The target, a CopG family transcriptional regulator from Cyanophyceae: MTIYVTREGDKLVADSPLELVEKLQQCQGTMTETRQDFMTRMAKKMVASQGVTVPITDPENFIAELIHNDFLSVVDSIDG

The starting antibody Fv: VH: EVQLVQSGAEVKKPGESLKISCKGSGYNLIYSKIGWVRQMPGKGLEWMGFILPHNSRTNYAPSFQGQVTISADKSISTAYLQWSSLKASDTAMYYCARSIVFKRSRYLDSWGQGTLVTVSS VL: DIQMTQSPSSLSASVGDRVTITCRASQSISNRLAWYQQKPGKAPKLLIYAASTLQSGVPSRFSGSGSGTDFTLTISSLQPEDFATYYCQQGGTLPLTFGQGTKVEIK

The heavy chain covered a target helix running from Glu60 through His68, the acidic residues Asp70 and Asp76, and the turn around Arg7 and Glu8. Numbering is sequential along each chain. All structures and binding outcomes here came from computation, not measurement. The template means the best design so far, initially the starting Fv.

## Mutant 1

With heavy H54F/S99G/I100V, predicted binding improved. Heavy Phe54 gave up histidine's hydrogen bond to target Glu60 but lay against Glu60, Asn61 and Ala64, suggesting that this helix face suited a nonpolar ring. Gly99 and Val100 made little contact. All three replacements entered the template.

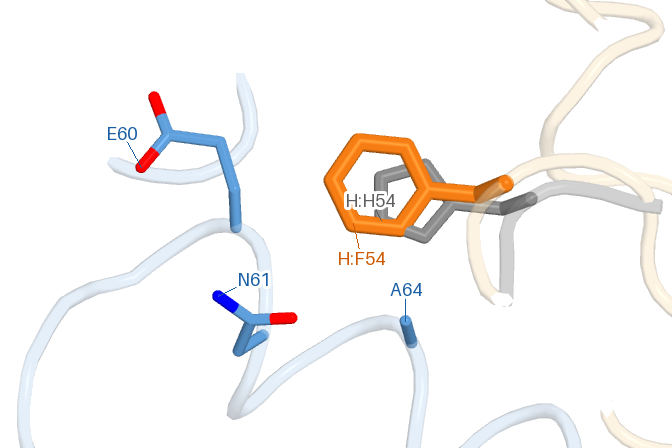
Heavy H54F beside target Glu60, Asn61 and Ala64, with the old side chain gray, the new one orange and the target blue. In every panel, a dashed line is a polar contact in that particular model; the description keeps to bonds found in a majority of the models.

## Mutant 2

The binder bearing heavy N55Q/R57Y and light S56N was predicted to bind far more weakly than the template. No reliable complex emerged. Tyrosine could not reproduce heavy Arg57's salt bridge to target Glu65, a plausible cause.

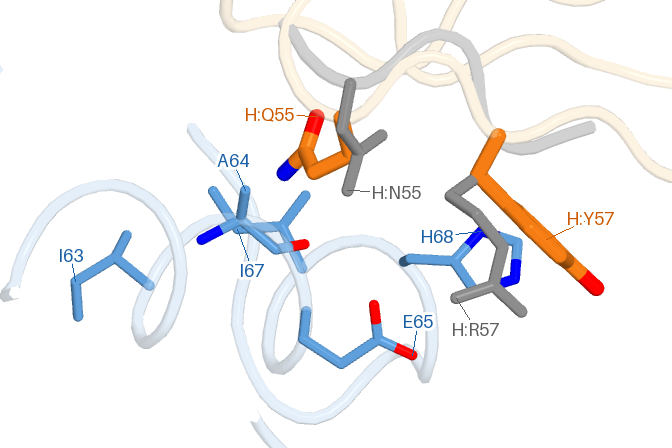
Heavy N55Q/R57Y overlaid on the template's pose, near target Ala64, Glu65 and His68.

## Mutant 3

With heavy N55T and light Y49W in place, the model underperformed the template. Heavy Thr55 only grazed target Ala64, light Trp49 reached Gly80, and heavy Phe54 lost Asn61. Other contacts formed, so the decline had no clear explanation.

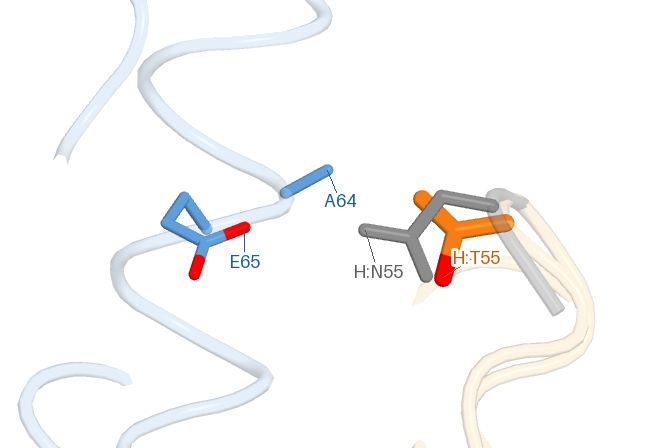
Heavy N55T near target Ala64 and Glu65.

## Mutant 4

The heavy R57L/R104Q mutant was a weaker predicted binder. Heavy Leu57 still touched target His68, and Gln104 kept the backbone hydrogen bond with Arg7. However, the salt bridges to Glu65 and Glu8 disappeared, which probably outweighed relieving repulsion between heavy Arg104 and target Arg7.

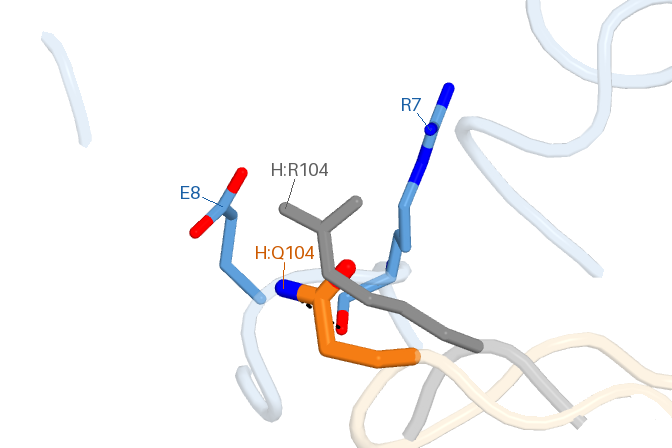
Heavy R104Q beside target Arg7 and Glu8.

## Mutant 5

For heavy L52W/K103R/R104K, computed binding fell sharply. The complex could not be modelled confidently. Both CDR-H3 replacements preserved charge, so suspicion fell on bulky Trp52 crowding the place where leucine had met target Ala64, Ile67 and His68.

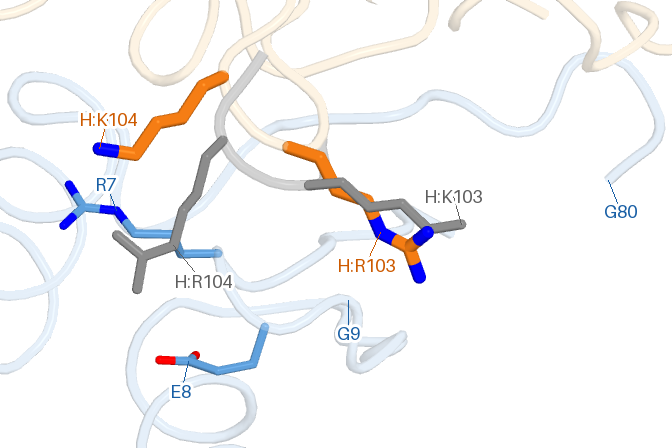
Heavy K103R/R104K near target Arg7, Glu8 and Gly9.

## Mutant 6

The binder bearing heavy Y27T/F54Y/R106F was expected to engage far less tightly. Heavy Tyr54 kept phenylalanine's contacts, and Thr27 lost only glancing ones. Phe106 still touched target Asp70 but could not pair with its charge, perhaps the main cost. Heavy Lys103 also lost its backbone bond with Arg7.

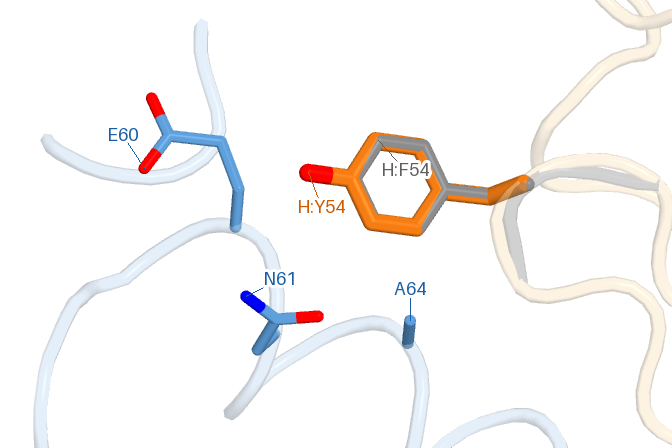
Heavy F54Y against target Glu60, Asn61 and Ala64.

## Mutant 7

With heavy S32N/Y107F, the model outbound the template. Heavy Asn32 rested against target Val74, which the shorter serine had only brushed, while position 107 made no lasting contact either way. Heavy Tyr31 and Lys33 also gained helix contacts, suggesting a snugger CDR-H1. Both replacements were carried forward.

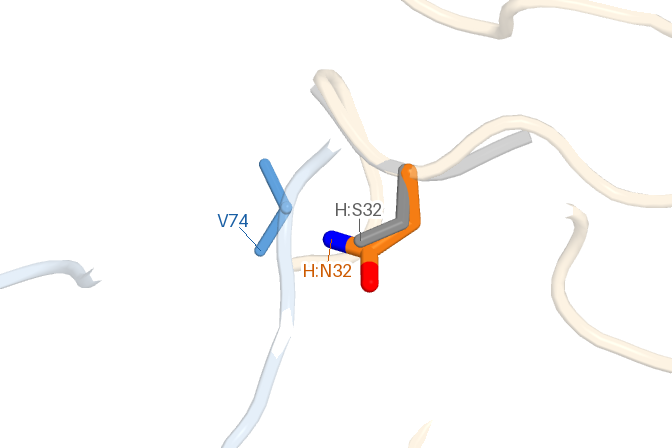
Heavy S32N beside target Val74.

## Mutant 8

The heavy N55Y/F102I/D109T mutant had lower predicted affinity. Heavy Tyr55 added hydrogen bonds to target Asn61 and Glu65, but Ile102 lost the ring's packing against Val5 and Gly9, and Thr109 sat clear of the target. The helix gains apparently did not cover losses elsewhere.

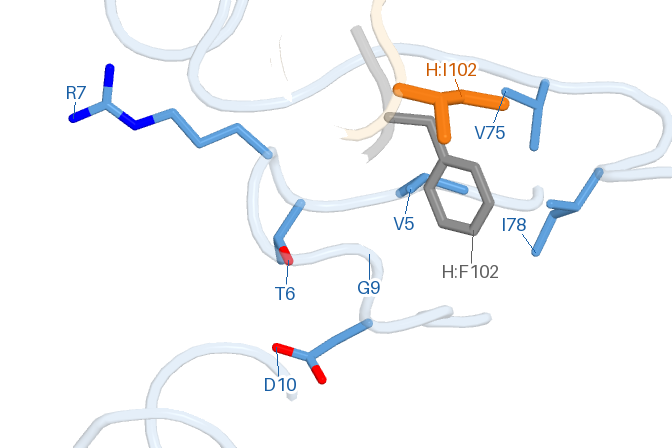
Heavy F102I near target Val5, Gly9 and Val75.

## Mutant 9

As for heavy V100S/D109G, predicted binding worsened. Heavy Ser100 traded valine's packing on target Ser73 and Val75 for a hydrogen bond to the Val74 backbone, seemingly a poor exchange beside a nonpolar residue. Gly109 lost a light touch on Val75 and may have loosened the loop.

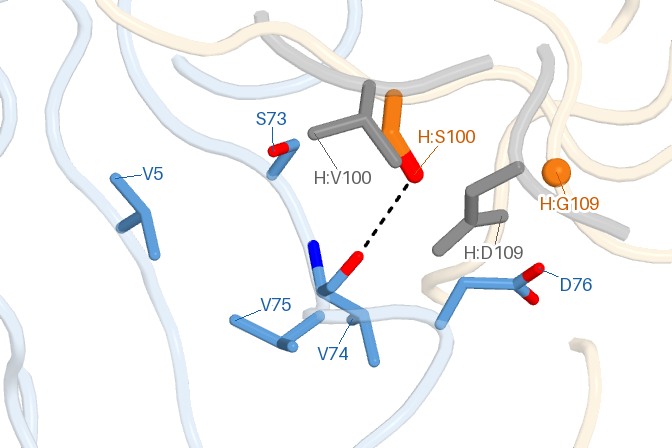
Heavy V100S/D109G near target Ser73, Val74, Val75 and Asp76.

## Mutant 10

The binder bearing heavy L52F/F54Y and light Y49K was predicted to bind much less tightly. Its placement was uncertain. A ring at heavy 52 may again have crowded the target helix, although Tyr54 had also appeared in a badly weakened mutant.

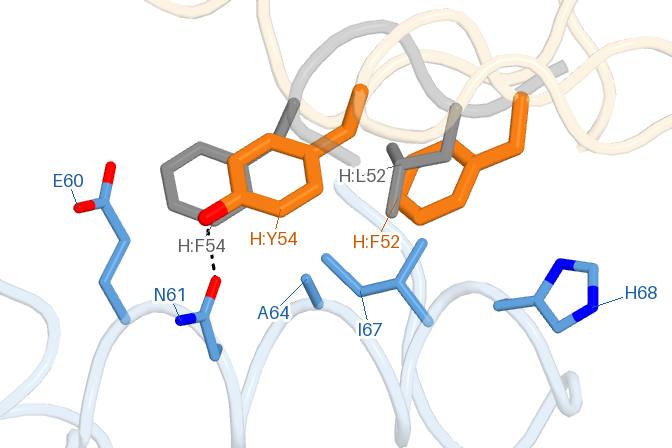
Heavy L52F/F54Y near target Glu60, Ala64, Ile67 and His68.

## Mutant 11

With heavy F54H/V100P/R104H, the model fell far below the template. No dependable structure resulted. Heavy His54 reversed an earlier replacement, Pro100 could have distorted CDR-H3, and mostly neutral His104 was a poor substitute for arginine opposite target Glu8.

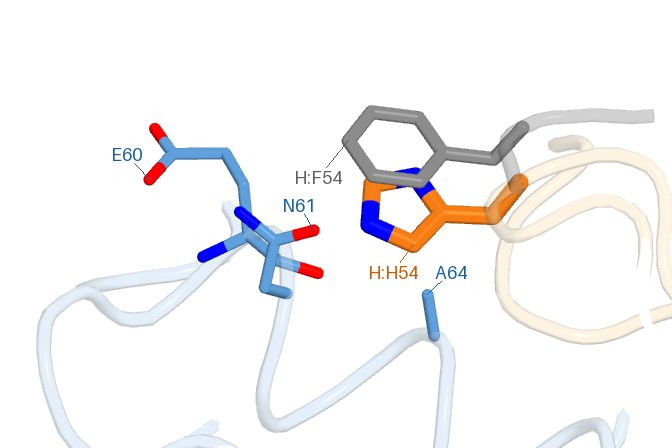
Heavy F54H overlaid on the template's pose, beside target Glu60, Asn61 and Ala64.

## Mutant 12

The mutant combining heavy R98Y with light Y49W/L94R was a weaker predicted binder. Heavy Tyr98 exchanged arginine's contact with target Val75 and salt bridge to Asp76 for a hydrogen bond to the Val74 backbone. Light Trp49 reached Ile78, and Arg94 paired with Asp70. These contacts did not readily explain the drop.

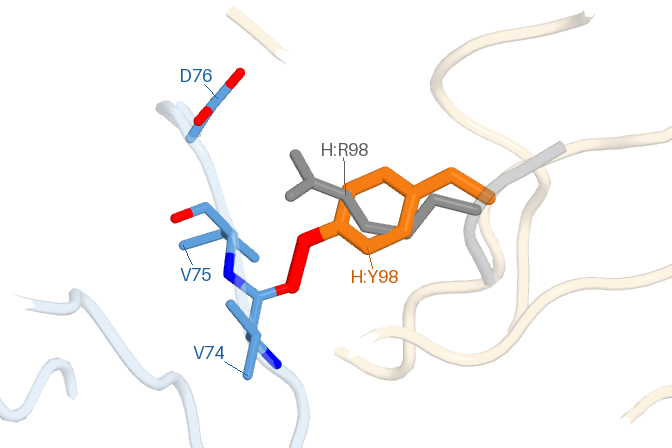
Heavy R98Y near target Val74, Val75 and Asp76.

## Mutant 13

For heavy L29I/R98N and light Q55L, computed binding improved. Heavy Asn98 made the same exchange as Tyr98, but this time heavy Asp109 hydrogen-bonded to the backbone of target Asp76 and Ser77, perhaps because the smaller residue left room. Light Leu55 gained a hydrophobic contact with Ile78, while heavy Ile29 stayed off the target. This became the template.

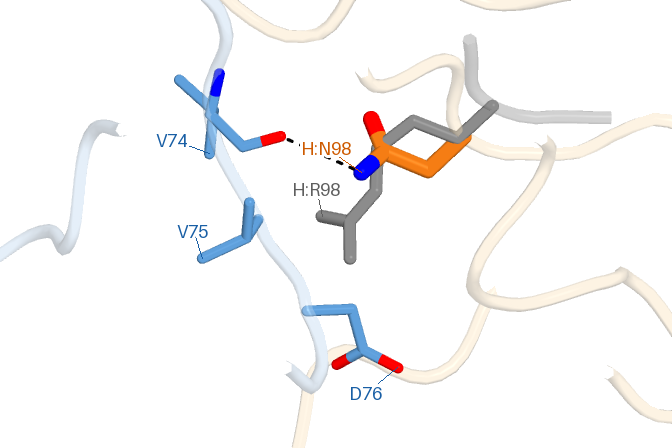
Heavy R98N near target Val74, Val75 and Asp76.

## Mutant 14

The binder bearing heavy N55K and light Y49R/L94K was expected to bind far more weakly. Its docking was unreliable. Despite the target's acidity, extra positive charge did not help, possibly because light Arg49 replaced a tyrosine that now lay against hydrophobic Ile78.

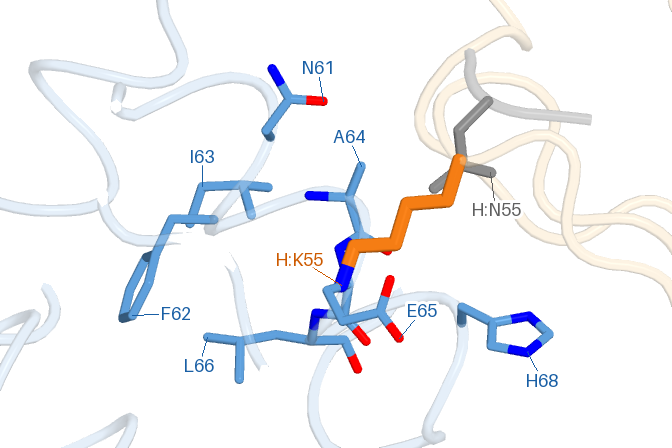
Heavy N55K overlaid on the template's pose, near target Asn61, Ala64 and Glu65.

## Mutant 15

With heavy L52R and light L54I/L55P, the model greatly underperformed the template. No convincing complex formed. Heavy Arg52 put a long, charged side chain where leucine had fitted the target helix, and light Pro55 probably sacrificed the Ile78 contact.

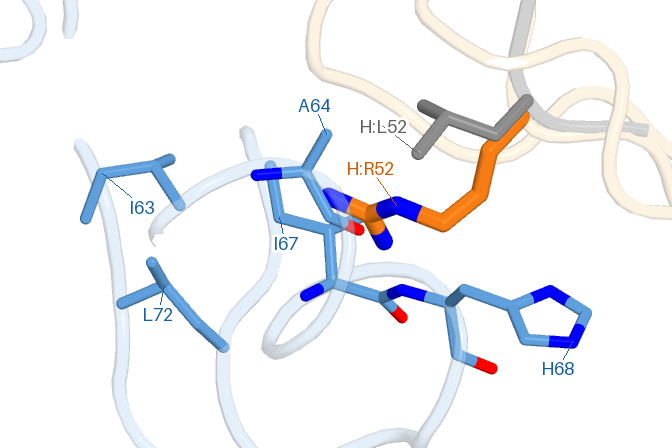
Heavy L52R overlaid on the template's pose, near target Ala64, Ile67 and His68.

## Mutant 16

The heavy V100T/R104N/F107W mutant was a much weaker predicted binder. Heavy Thr100, like serine before it, swapped packing on target Val75 for a hydrogen bond to Val74. Asn104 still bonded to Arg7 but lost the Glu8 salt bridge, and Trp107 lost phenylalanine's contact with Ile78. The damage may have been cumulative.

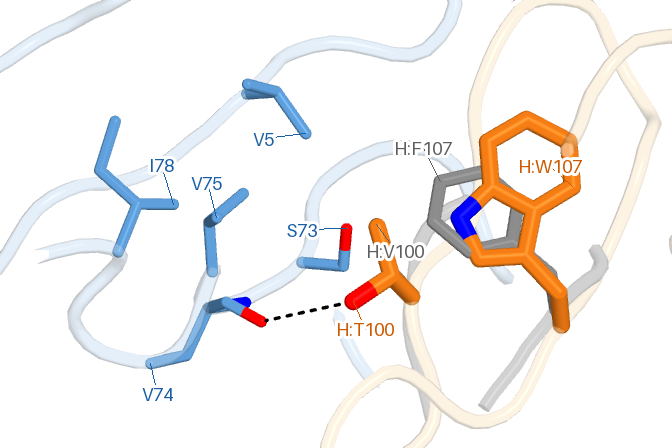
Heavy V100T/F107W near target Val74, Val75 and Ile78.

## Mutant 17

When it came to heavy F102L/F107L and light L55I, predicted binding declined. Heavy Leu102 retained target Val5 but lost Gly9, Lys11 and Ile78. Heavy Leu107 and light Ile55 also lost Ile78. Hydrophobicity alone seemed insufficient without the right reach and shape.

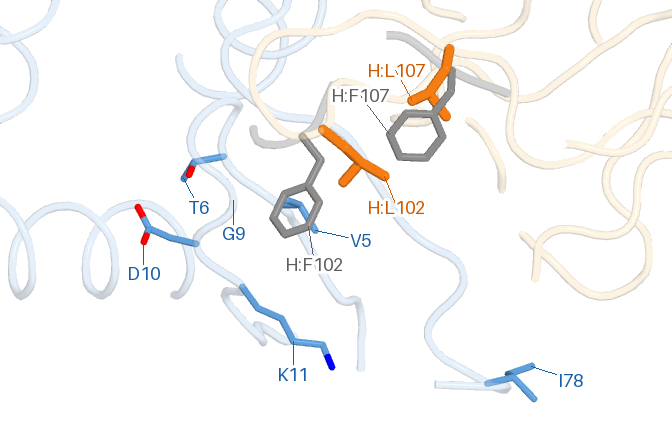
Heavy F102L/F107L near target Val5, Gly9, Lys11 and Ile78.

## What the predictions favored

The best design was mutant 13, carrying heavy L29I/S32N/H54F/R98N/S99G/I100V/Y107F and light Q55L. It had a confidently modelled interface and was predicted to bind far better than the starting Fv.

Its sequence: VH: EVQLVQSGAEVKKPGESLKISCKGSGYNIIYNKIGWVRQMPGKGLEWMGFILPFNSRTNYAPSFQGQVTISADKSISTAYLQWSSLKASDTAMYYCANGVVFKRSRFLDSWGQGTLVTVSS VL: DIQMTQSPSSLSASVGDRVTITCRASQSISNRLAWYQQKPGKAPKLLIYAASTLLSGVPSRFSGSGSGTDFTLTISSLQPEDFATYYCQQGGTLPLTFGQGTKVEIK

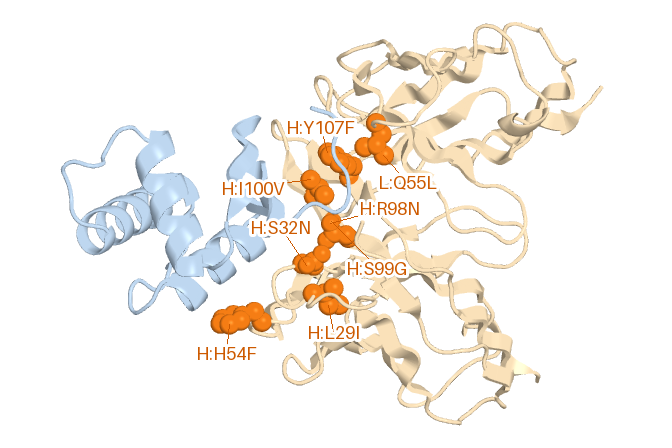
The final complex, with the target pale blue, the binder pale orange and side chains differing from the start as orange spheres.

No replacement was tested alone, so these preferences remain inferences. Along the target helix, the predictions favored heavy Leu52 and Phe54, a moderate aliphatic side chain beside a nonpolar ring. Opposite the target's acids, they favored retaining heavy Arg57 for Glu65, Arg104 for Glu8, and Lys33 and Arg106 for Asp70. The salt bridge to Asp76 was dispensable.

Around target Val74 to Ser77, the best model used heavy Asn32 and Val100 for packing, and Asn98 and Asp109 for backbone hydrogen bonds. It surrounded Ile78 with heavy Phe102 and Phe107 and light Tyr49 and Leu55, with Phe102 also covering Val5.

The predictions argued against bulk or charge at heavy 52, polar residues or proline at heavy 100, aliphatic substitutes for heavy Phe102, and exchanging the arginines at heavy 57, 104 and 106 for other residues.